# Side-chain replacements in a nanobody against holo-[acyl-carrier-protein] synthase

A loop lysine stands out at this site on bacterial holo-[acyl-carrier-protein] synthase: the starting nanobody meets it with aromatic packing, hydrogen bonds and a salt bridge. All structures and binding effects here are computed and would need experimental confirmation.

Target sequence: MIKGIGVDIVEIQRIKEAVEKHGDGFLERVYTAKEINYCKSQKAWRYPELAVRFAAKEAYSKAVGTGITGFARNNRGMHWKAIEVRNNSRGKPQIYLKGKPVPEVQVSLSHCRDFAVAMVVIG

Starting nanobody: QVQLVESGGGLVQAGGSLRLSCAASGFTFSINSMAWYRQAPGKEREWVAAIGRSGSSTRYADSVKGRFTISRDNAKNTVYLQMNSLKPEDTAVYYCNVTLLVIGRGFEDYWGQGTQVTVSA

A model of the two together, with the target as the first chain:
Amino acid sequence: MIKGIGVDIVEIQRIKEAVEKHGDGFLERVYTAKEINYCKSQKAWRYPELAVRFAAKEAYSKAVGTGITGFARNNRGMHWKAIEVRNNSRGKPQIYLKGKPVPEVQVSLSHCRDFAVAMVVIG
Amino acid sequence: QVQLVESGGGLVQAGGSLRLSCAASGFTFSINSMAWYRQAPGKEREWVAAIGRSGSSTRYADSVKGRFTISRDNAKNTVYLQMNSLKPEDTAVYYCNVTLLVIGRGFEDYWGQGTQVTVSA
Repeated sequence: MIKGIGVDIVEIQRIKEAVEKHGDGFLERVYTAKEINYCKSQKAWRYPELAVRFAAKEAYSKAVGTGITGFARNNRGMHWKAIEVRNNSRGKPQIYLKGKPVPEVQVSLSHCRDFAVAMVVIG
Repeated sequence: QVQLVESGGGLVQAGGSLRLSCAASGFTFSINSMAWYRQAPGKEREWVAAIGRSGSSTRYADSVKGRFTISRDNAKNTVYLQMNSLKPEDTAVYYCNVTLLVIGRGFEDYWGQGTQVTVSA
């Protein structure tokens, strides 16, 4: 039985502009160290990967049915970092909450040139 | 007030088994994922296993896969860890854990006081 579902679409350019304008202030407020490390290539940021992770945090918040008390809509950094996307050895994305997996949660990520999308299902 | 009380630890020889229990109160148990962690002397606390709200979805750290089984009984507000084929490296204090969304503070971890598991060679 599905207990919740959430989807979010993020313009990749918006994430790029936030990183360019605010740098570590934006990145460290929104992303965990593991996510930052995953999204950082030798030469540049992997903006689509940053964007899909932003979308996944939003989608998770929608799926739990709260839009976590205005916080998700207002993008408060403290709650953003509690929701973490990791990829397993096969590249499959998984949701972690404060460093532990959340077994009832499934996430799917996709992006094209301009947009990133994430969908979260809570079973 | 959230309370988690672990029990079932003890001294066991390598190859043996133990079953840990965690009695939970002070929150809605049946809608929250639960987890077990452990902390060996001189090491950081590490995640061991997690179980989804219904009990049908489980995840395990690689070091315990195939040997440990997490389960839950929502009618008794209790989560269990069946530990088989125990090794000396499983020696640790085992902690029950839940993460809850707390208004005004965000996601907060709650821990029990732990139960000691000692596996002798």

Numbering is sequential along each chain, not an antibody scheme. The lysine is target K100, in a loop that also presents K98, P101, P103 and E104. Each mutant is compared with the parent sequence, the best design so far.

## T99A and L101V

In the binder's CDR3, T99 lies against target L97 and K98 and hydrogen-bonds to K100; binder L101 has no steady partner. Predicted binding after these replacements is weaker, so the parent stays. No reliable pose emerges, but alanine lacks threonine's hydroxyl, which may matter.

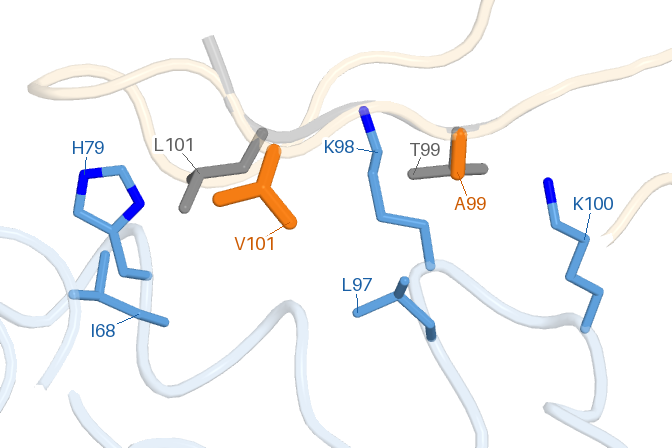
T99A and L101V overlaid on the parent's pose near target L97, K98 and K100, with old side chains gray, new ones orange and target residues blue. In every panel, a dashed line is a polar contact in that particular model; the discussion ignores those that don't recur across predictions.

## S33K and I51L

S33 in CDR1 grazes target V102, P103 and E104, while I51 in CDR2 grazes P103. With both replacements, the complex is expected to be less stable, and neither is kept. The mutant's placement is uncertain, so contacts cannot explain the loss.

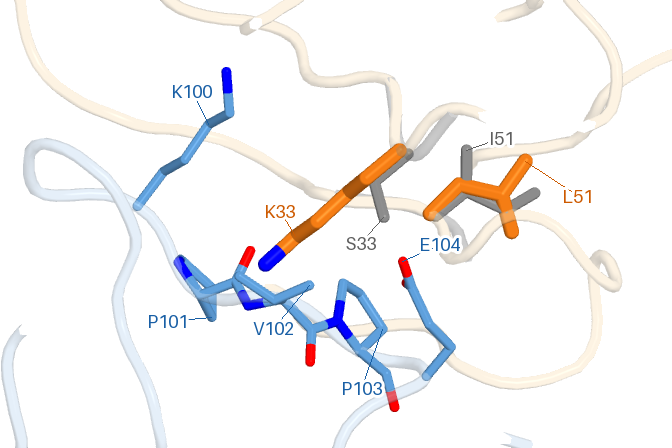
S33K and I51L overlaid on the parent's pose near target V102, P103 and E104.

## R53G and S57A

In CDR2, R53 forms a salt bridge with target E104, and S57 rests on target P103. The modelled interaction gains strength, and this mutant becomes the parent.

The salt bridge disappears, while A57 keeps the proline contact. New hydrogen bonds join binder R59 to target Y96 and the backbone of binder G104 to target N75. Smaller side chains may let the nanobody settle more comfortably.

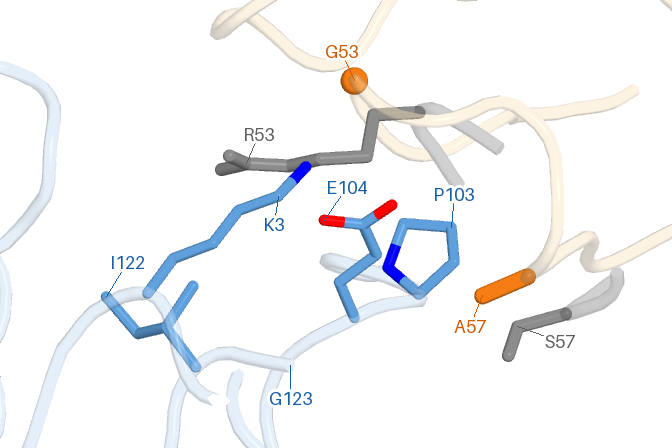
R53G and S57A beside target K3, P103 and E104.

## I31G and T99K

I31 in CDR1 brushes target I68; binder T99 contacts target L97 and hydrogen-bonds to K100. In brief, the prediction is far worse, and the parent stands. No dependable pose results, though a lysine facing target K98 and K100 would plausibly be repelled.

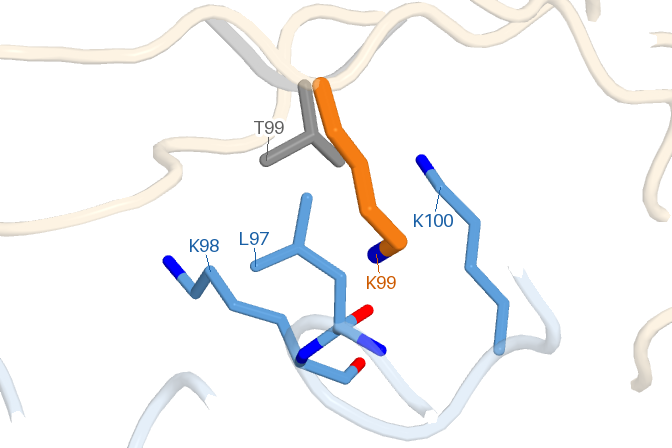
T99K overlaid on the parent's pose near target L97, K98 and K100.

## T99N and I103G

Binder T99, hydrogen-bonded to target K100, now changes alongside CDR3's I103, which skims target N75. This form is predicted to grip much less tightly and is dropped. Its pose is unresolved. Asparagine can also hydrogen-bond, so threonine's shape may count, although the added glycine could also loosen CDR3.

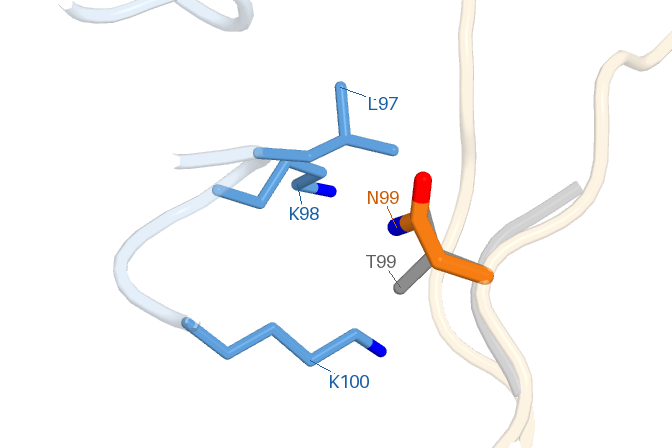
T99N overlaid on the parent's pose near target L97, K98 and K100.

## G104F and G106D

In CDR3, the G104 backbone hydrogen-bonds to target N75, and G106 lightly touches target M78. Put simply, the mutant is predicted to stick far less tightly, so both glycines stay. It cannot be placed reliably; perhaps the added side chains disturb a turn that glycine allows.

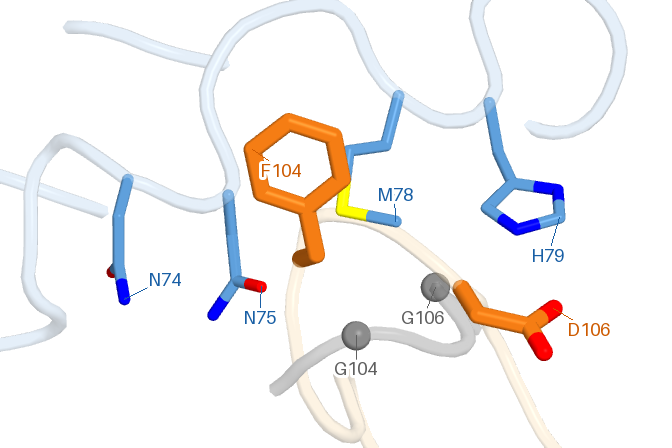
G104F and G106D overlaid on the parent's pose near target N75 and M78.

## R59A and I103E

R59 in CDR2 hydrogen-bonds to target Y96 and lies across P101 and P103; binder I103 skims target N75. Computed binding is stronger, and both replacements carry forward.

A59 retains only the target P101 contact, while E103 gains a hydrogen bond to target N74. The carboxylate suits that asparagine's amide, and alanine may cover the proline without immobilizing a long side chain. Either could explain the gain.

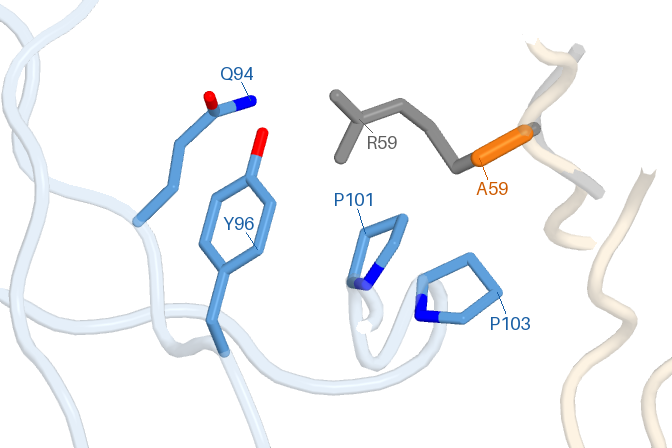
R59A beside target Y96, P101 and P103.

## G53F and A57I

Binder G53 just reaches target E104, and binder A57 sits against target P103 and E104. With these replacements, the modelled complex is much less stable, so the parent remains. No trustworthy pose emerges; bulky hydrophobic groups may fit poorly beside the charged glutamate.

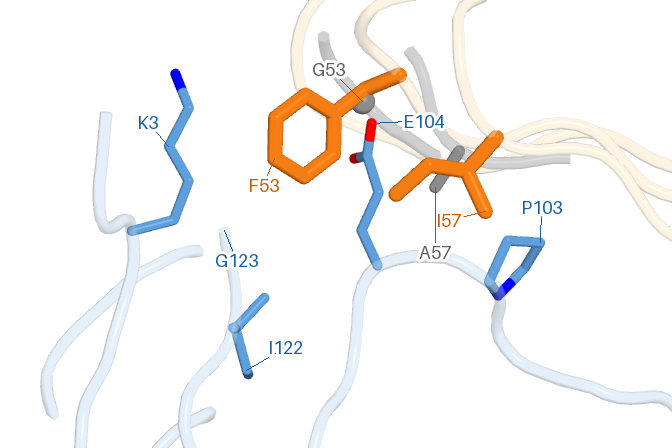
G53F and A57I near target K3, P103 and E104.

## A57S and A59R

These replacements restore two starting residues where binder A57 touches target P103 and E104 and binder A59 touches target P101. The predicted interaction loses strength, and the alanines stay.

S57 touches only target P103, R59 spans both prolines, and the binder's G53 backbone gains a hydrogen bond to target E104. Despite those added contacts, at least one alanine appears preferable.

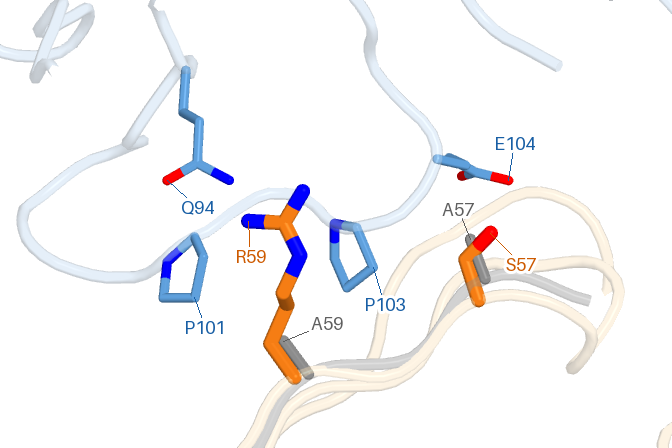
A57S and A59R beside target P101, P103 and E104.

## I31S and F107Y

Binder I31 has no steady contact. F107 in CDR3 nestles among target Y60, H79, A82, I83, L97 and K98, with a backbone hydrogen bond to K98. In a word, the prediction is better, and this mutant becomes the parent.

Y107 keeps those contacts except target Y60, and S31 finds no steady partner. The contacts do not explain the gain, though serine may suit an exposed position better than isoleucine.

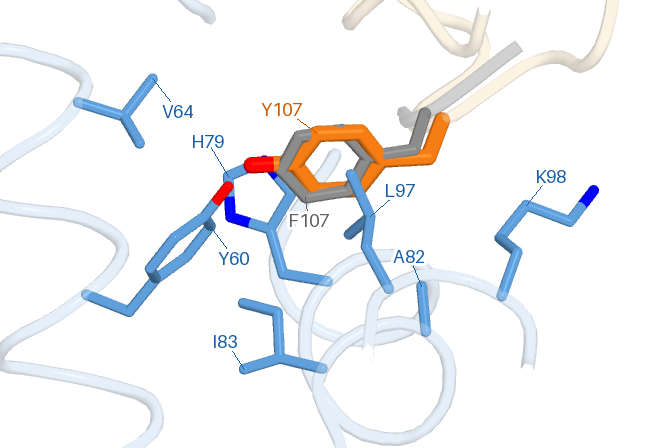
F107Y among target Y60, H79, A82, I83, L97 and K98.

## T99V and Y107G

Binder T99 hydrogen-bonds to target K100, while binder Y107 covers target H79, A82, I83, L97 and K98. This form is expected to grip far less tightly and is discarded. Its pose is uncertain. Valine keeps threonine's shape without the hydroxyl, and glycine removes the whole ring; either loss could be costly.

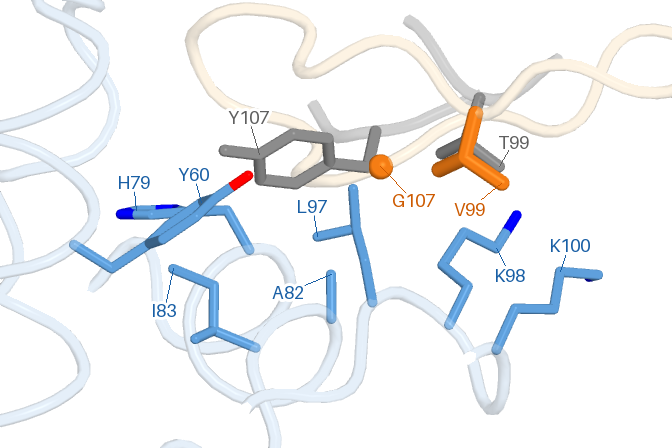
T99V and Y107G near target I83, L97, K98 and K100.

## T58V and G106W

T58 in CDR2 grazes target P103, and binder G106 grazes target N75 and M78. Simply put, the mutant is predicted to stick less tightly, leaving the parent unchanged.

W106 leans on target R76, but the backbone hydrogen bond of binder R105 moves from target N75 to H79, and binder L101 leaves target F71. Accommodating tryptophan seems to cost CDR3 more than it gains.

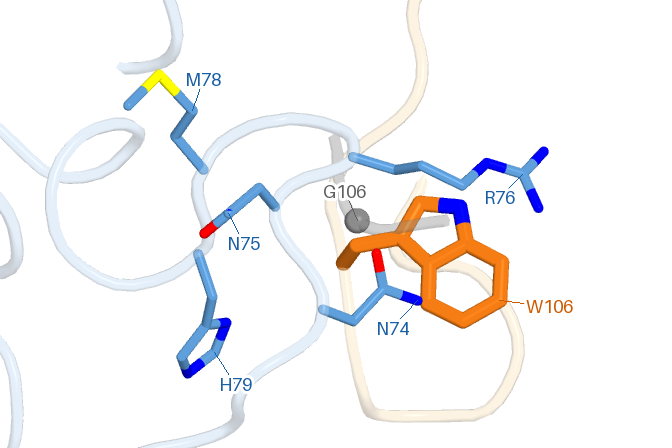
G106W beside target N75, R76, M78 and H79.

## A57W and T58L

Binder A57 rests on target P103 and E104, while its neighbour T58 only brushes that proline. Predicted binding is much weaker, and neither replacement is kept.

The pose shifts. W57 covers target P101 and P103, and L58 has no steady contact. Binder S33 engages target P103 and E104, and binder L101 reaches target K3. However, binder A50, A59 and T99 lose their packing against target P103, P101 and L97, respectively. The large ring probably displaces the nanobody.

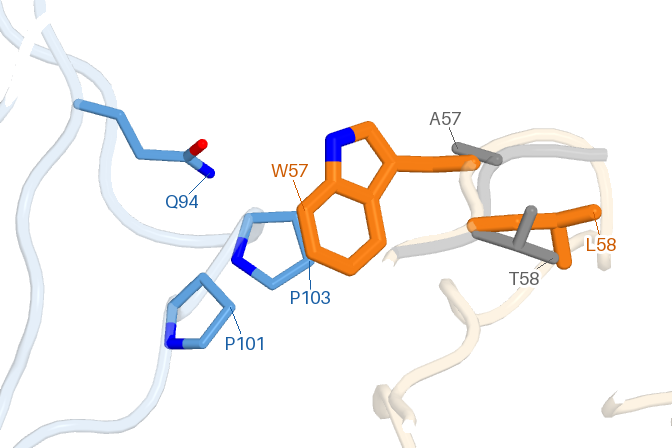
A57W and T58L near target P101 and P103, with the parent overlaid on the new pose.

## T58V and T99D

Binder T58 skims target P103; binder T99 touches target L97 and K98 and hydrogen-bonds to K100. With this pair, the computed complex is far less stable, so the parent stays. No reliable pose emerges. Aspartate complements the lysines' charge, but may be poorly tolerated against the leucine.

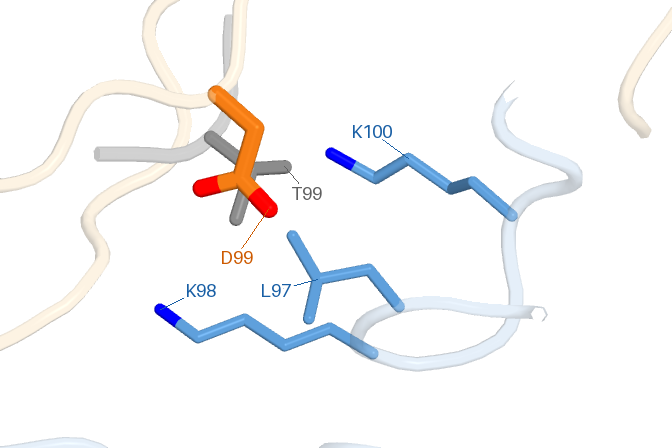
T99D near target L97, K98 and K100.

## I51S and D109M

Binder I51 grazes target P103, and D109 in CDR3 forms salt bridges with target K98 and K100. The modelled interaction loses a great deal of strength, and the mutant is dropped. Its placement is unresolved. Losing the carboxylate is a likely cause, though serine could also weaken the nanobody's core.

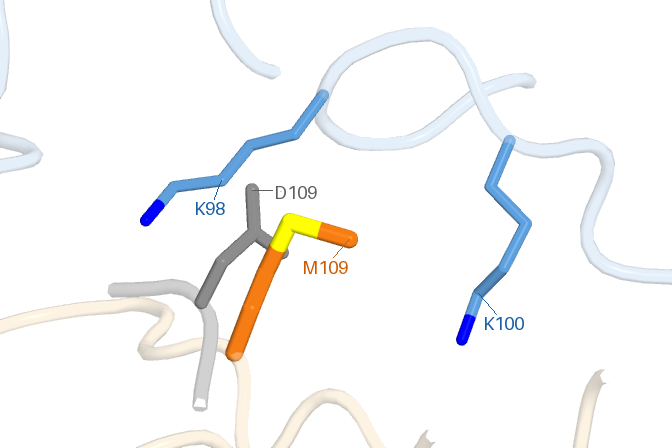
D109M near target K98 and K100.

## What this target wants from a binder

The best design carries I31S, R53G, S57A, R59A, I103E and F107Y. It is predicted to bind far better than the start, with moderate confidence in its interface.

Final sequence: QVQLVESGGGLVQAGGSLRLSCAASGFTFSSNSMAWYRQAPGKEREWVAAIGGSGSATAYADSVKGRFTISRDNAKNTVYLQMNSLKPEDTAVYYCNVTLLVEGRGYEDYWGQGTQVTVSA

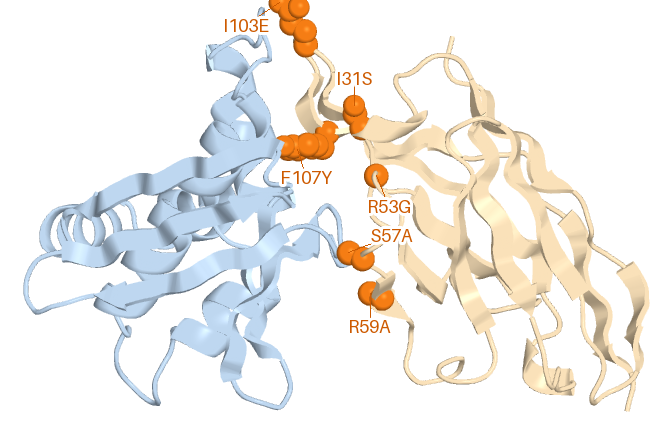
The final complex, with the target pale blue, the binder pale orange and side chains that differ from the start as orange spheres.

Because replacements come in pairs, preferences at single positions are inferences. Around target K98 and K100, the predictions favor a binder with a compact, hydrogen-bonding threonine at 99 and a carboxylate at 109, supported by its Y37, W47 and N97. They favor an aromatic ring at binder 107 against target A82, I83 and L97.

Near target P101, P103 and E104, small residues at binder 53, 57 and 59 fare best. Near target N74 and N75, the favored CDR3 has glutamate at 103 and glycines at 104 and 106. The predictions argue against replacing binder T99, removing the ring at 107 or the charge at 109, and adding bulk at 53, 57, 104 or 106.